The surface this binder covers is a patch of β-strands and neighbouring loops, where aromatic and aliphatic side chains lie among acidic ones. It belongs to 3-demethylubiquinone-9 3-methyltransferase from Rhodobacterales, and an 83-residue minibinder meets it with two helices. All the complexes here are computer models, and the binding outcomes are predicted from them, not measured.

Target sequence: MPMSKVATCLWFEKEGLEAARFYCALIPESEIAEPERFDNMLTGEVDAVLVIDFTLGGAPFQILQAGPHQAHTDMVSISVTTEDQAETDRLWAALTADGGQESQCGWLIDRWGIRWQITLRQLTELTARGDKRRTNAMMQAMMGMTRLDMAALEAAYDAG

Starting binder: STPEEQAIQNAKDKRFLRRLIQVFRTLLNELLNSEEKTVESLKDFVTVFIRYLRDLIKRTKDPETKAAAQEVLAEAKAEKAAA

The predicted pose of the binder on its target:
Amino acid sequence: MPMSKVATCLWFEKEGLEAARFYCALIPESEIAEPERFDNMLTGEVDAVLVIDFTLGGAPFQILQAGPHQAHTDMVSISVTTEDQAETDRLWAALTADGGQESQCGWLIDRWGIRWQITLRQLTELTARGDKRRTNAMMQAMMGMTRLDMAALEAAYDAG
Amino acid sequence: STPEEQAIQNAKDKRFLRRLIQVFRTLLNELLNSEEKTVESLKDFVTVFIRYLRDLIKRTKDPETKAAAQEVLAEAKAEKAAA
């Protein structure tokens, strides 16, 4: 399989293969390639650096496991559009487990510090209708949420 | 090996070279932005990279990968000598 012209590379201190496997098991239409291993050219530690190509929902990603790094920030995130509340709840529970953290408005930080946005297709569909008053009411309701609750968002939209 | 098996291995060798260069560039950037940058640490860093390039040139049967690795090796040697 030829390499993609563009891919998103995520720096990991450790557990890069564990994370890639976790993400690929969690997101449909995802594949993981054989890892490449190298000595750490900075420290001399044998086979300590990994490069892992994978896809998430068909999008090309890499994990570079190369030791300590600066903290990840909200400036980059993986955005997922889910098909329903069940998928939203499943992804939210898995990604916030084991040292992950909830954030606001459908944002979360996973246990490796990677930022995610878990949104619903229904939210996008309501916003696309162009009813600014109802969209604003829905967005105000969203500001009070961590994990998005589509029934509550739809109720706010309808009442707007 | 069959022509199909050789094509698969050639693709793997091309991928390996690209990953090796990616690792080199990423870790070089970290070294250059760190307080640990010295002439000696830069030379040691490049020496490991050169070893990987030489090993690949020796083992690969893919002419395209060999030529690309030889060009990168020449540049790496020049950079090491200039440091």
């Amino acid at each position: 399989m030829p390499m993609s012209k563009v891919a998103t590379c995520l720096w990991f201190e450790k557990e890069g293969l564990e994370a890639a496997r976790f993400y690929c098991a969690l997101i449909p239409e995802s594949e993981i390639a054989e890892p490449e291993r190298f000595d750490n050219m900075l420290t001399g530690e044998v086979d300590a650096v990994l490069v892992i190509d994978f896809t998430l929902g068909g999008a090309p990603f890499q994990i570079l496991q190369a030791g300590p790094h600066q903290a990840h920030t909200d400036m980059v995130s993986i955005s997922v559009t889910t098909e329903d509340q069940a998928e939203t709840d499943r992804l939210w529970a898995a990604l916030t487990a084991d040292g992950g953290q909830e954030s606001q408005c459908g944002w979360l930080i996973d246990r490796w510090g990677i930022r995610w946005q878990i949104t619903l297709r229904q939210l996008t569909e309501l916003t696309a209708r162009g009813d600014k008053r109802r969209t604003n009411a829905m967005m105000q309701a969203m500001m009070g949420m961590t994990r998005l609750d589509m029934a509550a968002l739809e109720a706010a939209y309808d009442a707007g | 090996s069959t022509p199909e098996e050789q094509a698969i291995q050639n693709a793997k060798d091309k991928r390996f070279l690209r990953r090796l260069i990616q690792v080199f560039r990423t870790l070089l950037n970290e070294l250059l932005n760190s307080e640990e940058k010295t002439v000696e640490s830069l030379k040691d860093f490049v020496t490991v990279f050169i070893r990987y390039l030489r090993d690949l040139i020796k083992r690969t049967k893919d002419p395209e990968t060999k030529a690309a690795a030889q060009e990168v090796l020449a540049e790496a040697k020049a950079e090491k000598a200039a440091a």

Substitutions are always in the binder, and each variant is built on and compared with the current lead, initially this starting design.

Q: Tyr52, on helix 2, touches the target's Phe38 and hydrogen-bonds to its Asp39. Does asparagine in place of Tyr52 leave predicted affinity intact?

A: Predicted affinity actually increases, making this the current lead. Asn52 gives up Phe38 but still hydrogen-bonds to Asp39, suggesting that a compact polar residue suits this loop.

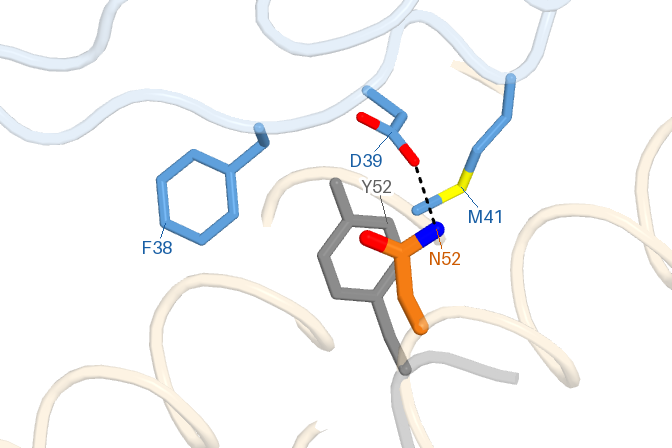
Asparagine (new, orange) in place of Tyr52 (old, gray), with target residues Phe38, Asp39 and Met41 in blue. The close-ups each come from a single predicted structure, whose polar contacts are dashed; a bond that most other predictions lack is treated as absent in the text.

Q: On helix 1, Phe16 rests against target Phe38, and Glu30 against target Trp11. Should I worry about histidine in place of Phe16 plus valine in place of Glu30?

A: No, predicted binding improves greatly, and both are carried forward. His16 keeps Phe38 and hydrogen-bonds to target Glu36, while Val30 touches target Trp11, Leu42 and His69. The new bond, the removal of charge from a greasy patch, or both may help.

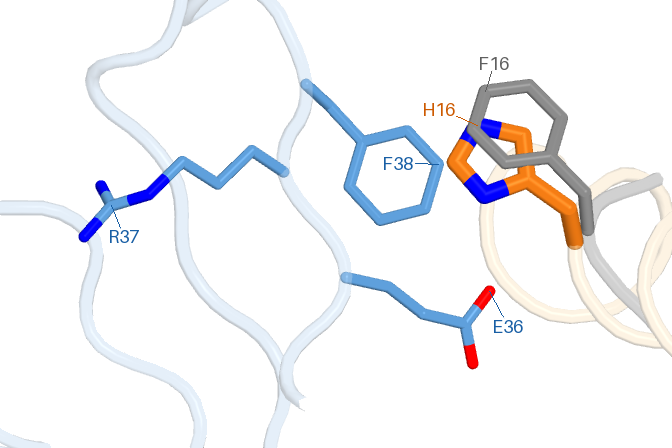
Histidine in place of Phe16, beside target Glu36, Arg37 and Phe38.

Q: Asn52 hydrogen-bonds to the backbone of target Asp39, whose negative charge lies near the binder's Asp55. Could tryptophan in place of Asn52 and histidine in place of Asp55 weaken the interaction?

A: Yes, the modelled interaction is far weaker, so the lead stays. Trp52 contacts target Phe38 and Asp39, while His55 finds no steady partner. Binder Arg51 loses its bond to target Gly44, so the bulky ring may unsettle its neighbours.

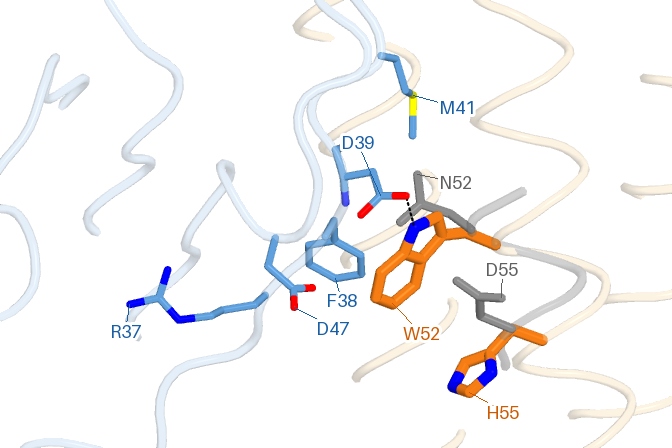
Tryptophan in place of Asn52 and histidine in place of Asp55, near target Phe38 and Asp39.

Q: On helix 2, Phe45 touches target Met41 and Leu42, and Val48 touches target Asp39 and Met41. Is valine in place of Phe45, with leucine in place of Val48, a gain-of-affinity pair?

A: No, it reduces predicted affinity and is dropped. Val45 keeps both partners, while Leu48 keeps only Met41. The altered sizes probably fit the loop less well, though either could be responsible.

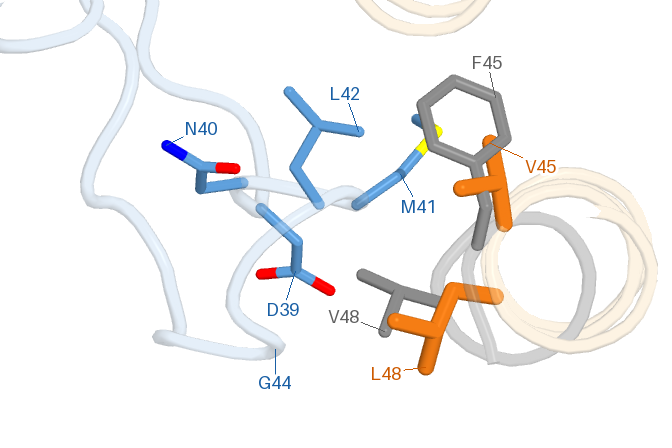
Valine in place of Phe45 and leucine in place of Val48, with target Asp39, Met41 and Leu42.

Q: His16 hydrogen-bonds to target Glu36 and leans on target Phe38. Is lysine in place of His16 affinity-enhancing, affinity-reducing or affinity-neutral?

A: Affinity-neutral in the prediction, so histidine stays. Lys16 touches both partners and forms a salt bridge with Glu36, apparently an equivalent way to satisfy that acid.

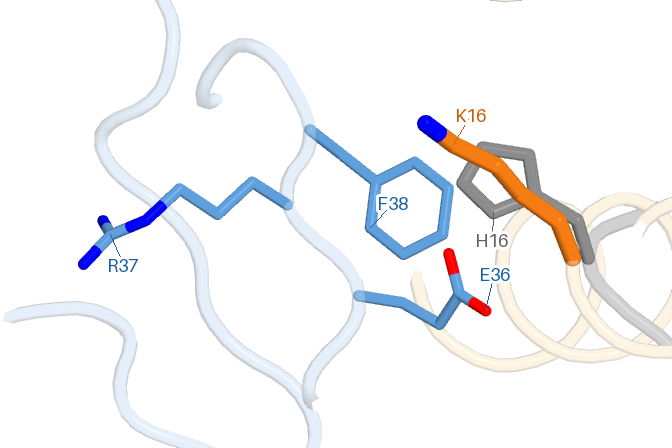
Lysine in place of His16, beside target Glu36 and Phe38.

Q: Arg15, on helix 1, contacts target Met1 and Met3 and pairs with target Glu36; Val48 meets target Asp39 and Met41. Do alanine in place of Arg15 and leucine in place of Val48 leave affinity intact?

A: No, predicted affinity drops sharply, and neither is kept. Ala15 only grazes Glu36, and Leu48 again loses Asp39. The missing salt bridge is a plausible cost, but the leucine may contribute.

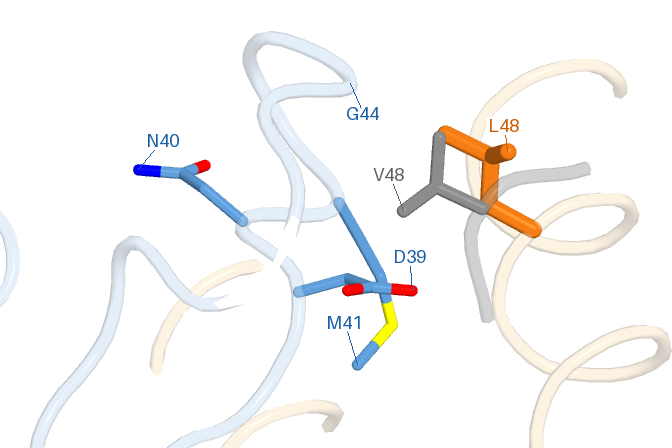
Leucine in place of Val48, near target Asp39, Met41 and Gly44.

Q: Arg19, on helix 1, lies against target Glu36 and Phe38 and pairs with target Asp53, while Asp55 sits near target Asp39. Is leucine in place of Arg19, with lysine in place of Asp55, cause for concern?

A: No, the pair is predicted to enhance binding and joins the current lead. Leu19 trades the Asp53 salt bridge for contact with target Val51, and Lys55 forms a salt bridge with Asp39. Nonpolar packing could explain the gain, as could turning repulsion into attraction.

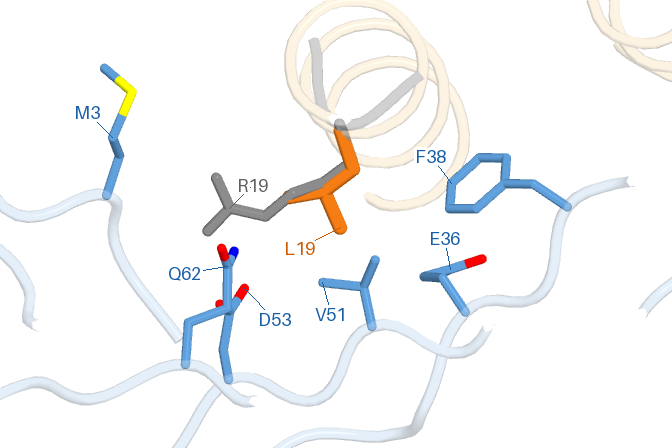
Leucine in place of Arg19, among target Glu36, Phe38, Val51 and Asp53.

Q: Phe24, on helix 1, touches target Met41. Could arginine in place of Phe24 weaken the interaction?

A: Unlikely; predicted binding stays similar, and the lead is unchanged. Arg24 still touches Met41, perhaps through the hydrocarbon stretch of its side chain.

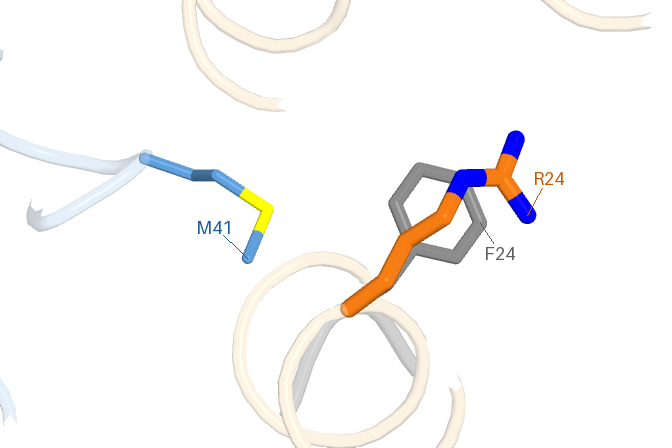
Arginine in place of Phe24, next to target Met41.

Q: Val23, on helix 1, nestles against target Phe38, Met41 and Val49; Phe49, on helix 2, also meets Met41. Do isoleucine in place of Val23 and isoleucine in place of Phe49 bring a gain in affinity?

A: No, computed affinity falls steeply, and both are discarded. Ile23 adds target Val51, and Ile49 retains Met41. Crowding at 23 or losing the ring at 49 might outweigh the added contact.

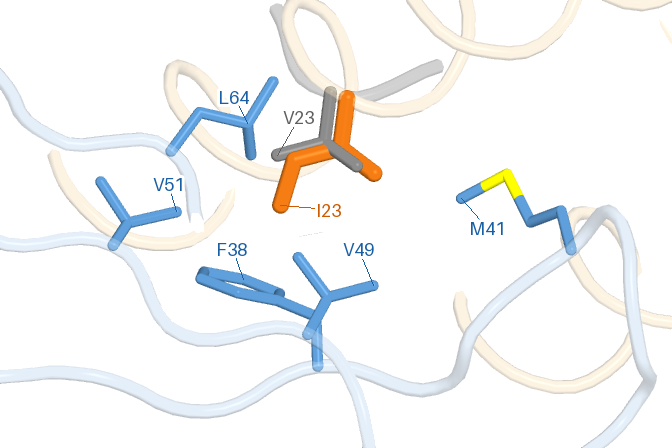
Isoleucine in place of Val23, among target Phe38, Met41, Val49 and Val51.

Q: Phe24 meets target Met41, and Leu27, a turn along, meets target Trp11 and Leu42. How should we categorise valine in place of Phe24 plus isoleucine in place of Leu27?

A: Strongly affinity-reducing in the model, so the lead stands. Both keep their partners, but binder Val30 and Phe45 lose Leu42. Side chains that branch close to the backbone may shift the surrounding packing.

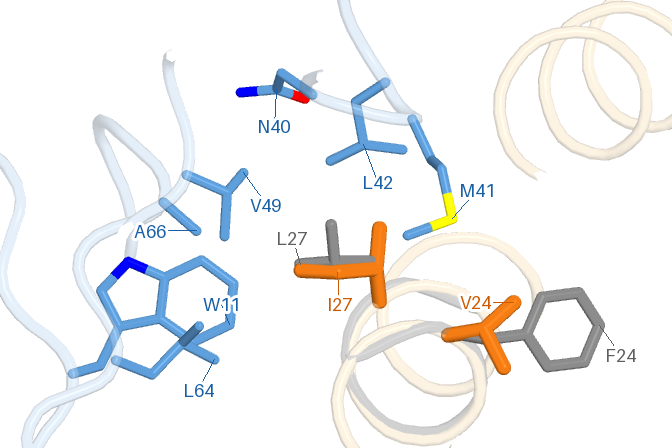
Valine in place of Phe24 and isoleucine in place of Leu27, with target Trp11, Met41 and Leu42.

Q: Leu19 covers target Glu36, Phe38 and Val51. Does proline in place of Leu19 leave affinity intact?

A: No, predicted affinity drops a long way, and leucine stays. Pro19 keeps Phe38 and Val51, but binder Lys12 and Arg15 lose salt bridges to target Glu34 and Glu36, respectively. Proline lacks a backbone NH and probably distorts helix 1.

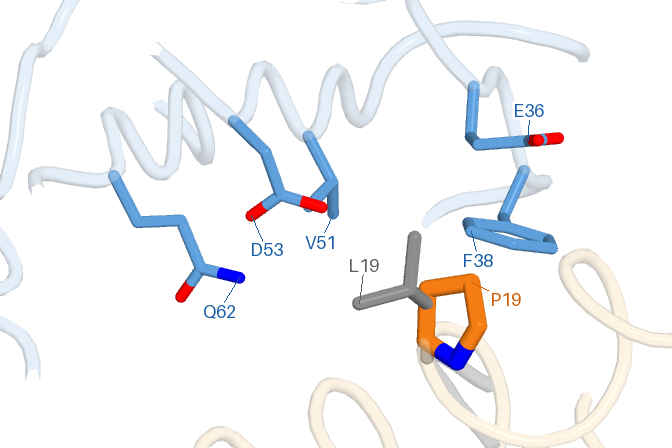
Proline in place of Leu19, near target Glu36, Phe38 and Val51.

Q: Arg18, on helix 1, rests on target Met3. Should lysine in place of Arg18 worry me?

A: No, it seems to leave predicted binding alone, and the lead keeps arginine. Lys18 also reaches Met3, so either long side chain appears adequate.

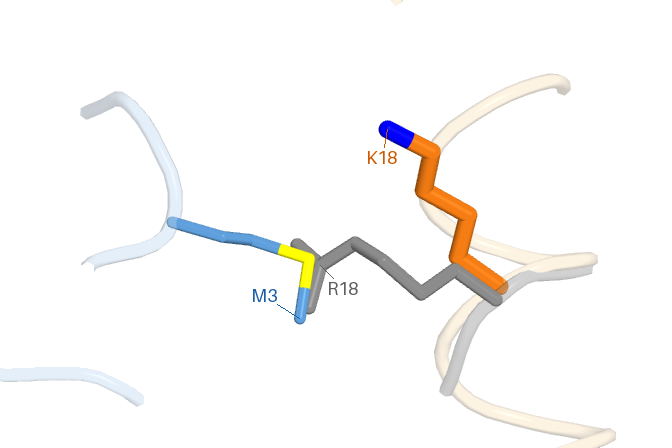
Lysine in place of Arg18, beside target Met3.

Q: Arg15 now forms salt bridges with target Glu36 and Asp53 and hydrogen-bonds to the backbone of target Glu34. Could phenylalanine in place of Arg15 weaken the interaction?

A: Yes, it is predicted to, and arginine stays. Phe15 merely brushes Asp53, and an uncharged ring presumably cannot replace arginine among these acids.

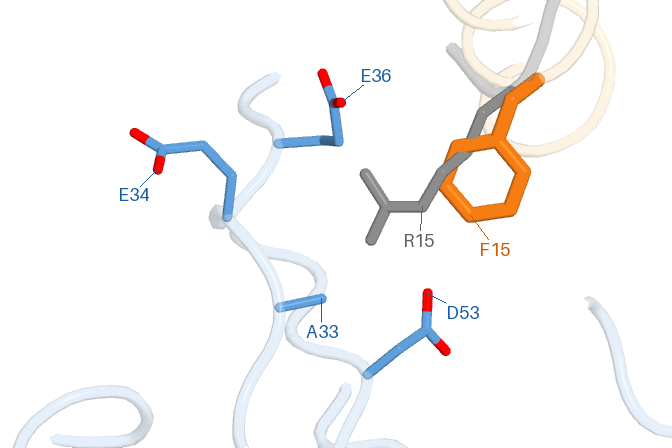
Phenylalanine in place of Arg15, with target Glu34, Glu36 and Asp53.

Q: Asn52 touches target Asp39 and hydrogen-bonds to its backbone. Is methionine in place of Asn52 a gain-of-affinity substitution?

A: No, it lowers computed affinity and is set aside. Met52 reaches target Phe38, Asp39 and Met41 but loses the hydrogen bond. A compact polar fit seems more useful here than wider contact.

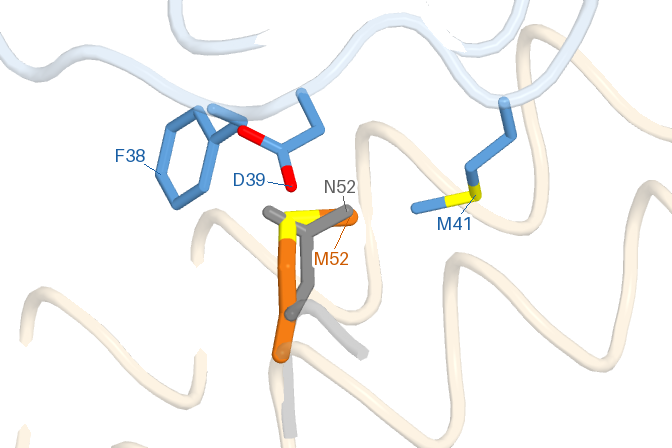
Methionine in place of Asn52, against target Phe38, Asp39 and Met41.

Q: Arg51, on helix 2, pairs with target Asp39 and hydrogen-bonds to the backbone of target Gly44; Asn52 holds the Asp39 backbone. Which category fits histidine in place of Arg51 plus lysine in place of Asn52?

A: Affinity-reducing, by a large predicted margin, so neither is adopted. Lys52 forms a salt bridge with Asp39, but His51 makes no lasting contact. The new pairing apparently cannot make up for what the old residues provide.

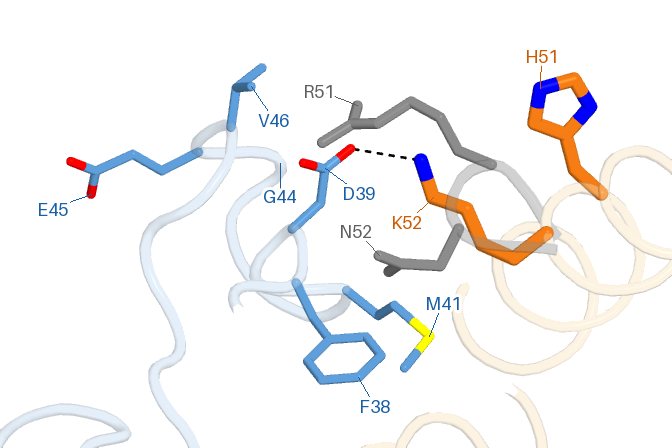
Histidine in place of Arg51 and lysine in place of Asn52, near target Asp39 and Gly44.

Q: Phe49 touches target Met41, while Arg51 spans target Asp39 and Gly44. Is affinity intact with tyrosine in place of Phe49 and proline in place of Arg51?

A: No, modelled affinity is much lower, and the lead holds. Tyr49 keeps Met41, but Pro51 has no stable partner. Losing arginine and straining helix 2 are likely costs, though the tyrosine cannot be ruled out.

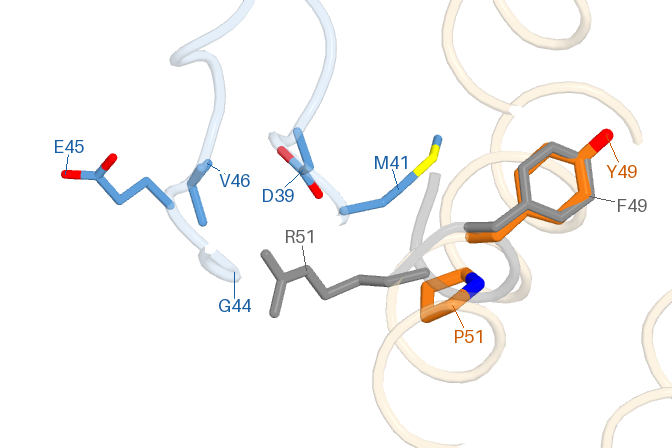
Tyrosine in place of Phe49 and proline in place of Arg51, with target Asp39, Met41 and Gly44.

Q: Val30 touches target Trp11, Leu42 and His69. Need I worry about alanine in place of Val30?

A: No, predicted binding is about the same, and valine stays. Ala30 touches only Trp11, suggesting that being small and nonpolar matters more here than the extra contacts.

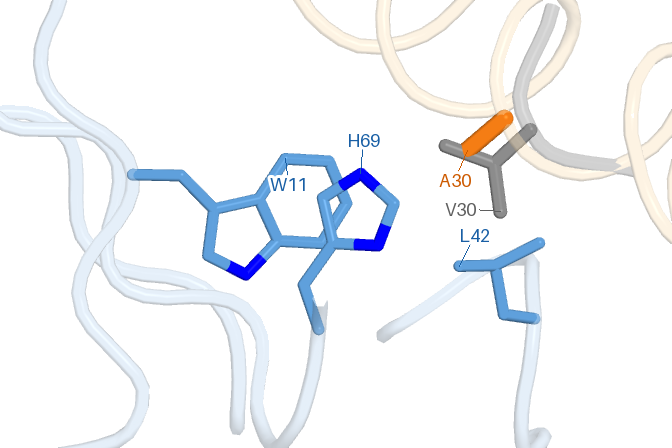
Alanine in place of Val30, beside target Trp11, Leu42 and His69.

The best design overall carries His16, Leu19, Val30, Asn52 and Lys55. It is predicted to bind far better than the start, and its interface is modelled with confidence.

Final binder: STPEEQAIQNAKDKRHLRLLIQVFRTLLNVLLNSEEKTVESLKDFVTVFIRNLRKLIKRTKDPETKAAAQEVLAEAKAEKAAA

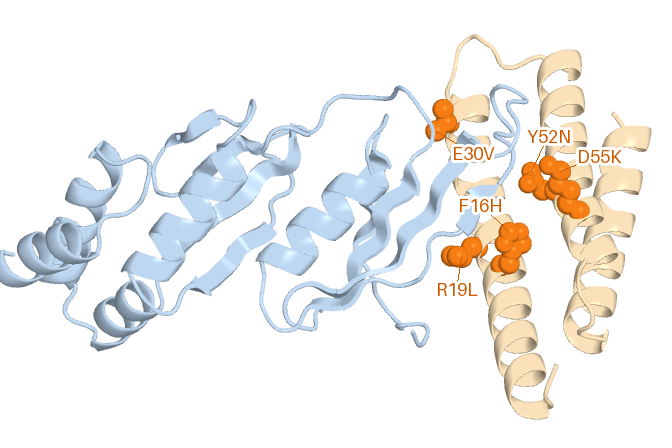
The final complex, with the target pale blue, the binder pale orange and side chains that differ from the start as orange spheres.

For this target, the predictions favor a nonpolar centre. Binder Leu19, Leu20 and Val23 cover target Phe38, while Leu27 and a small nonpolar residue at 30 meet target Trp11. From helix 2, Phe45, Val48 and Phe49 gather around target Met41.

Around that centre, they favor positive charges and hydrogen-bond donors facing the target's acids. That means Arg15 and either histidine or lysine at 16 near target Glu36, and Arg51, a compact Asn52 and Lys55 around target Asp39. There is some freedom too, since binder position 18 accepts lysine and 24 accepts arginine.

They argue against proline in the contacting helices, larger residues at 52, and giving up Arg15 or Arg51. Paired substitutions that reshape the nonpolar centre also fare poorly in the models, even when the new side chains are still hydrophobic and still touch the target.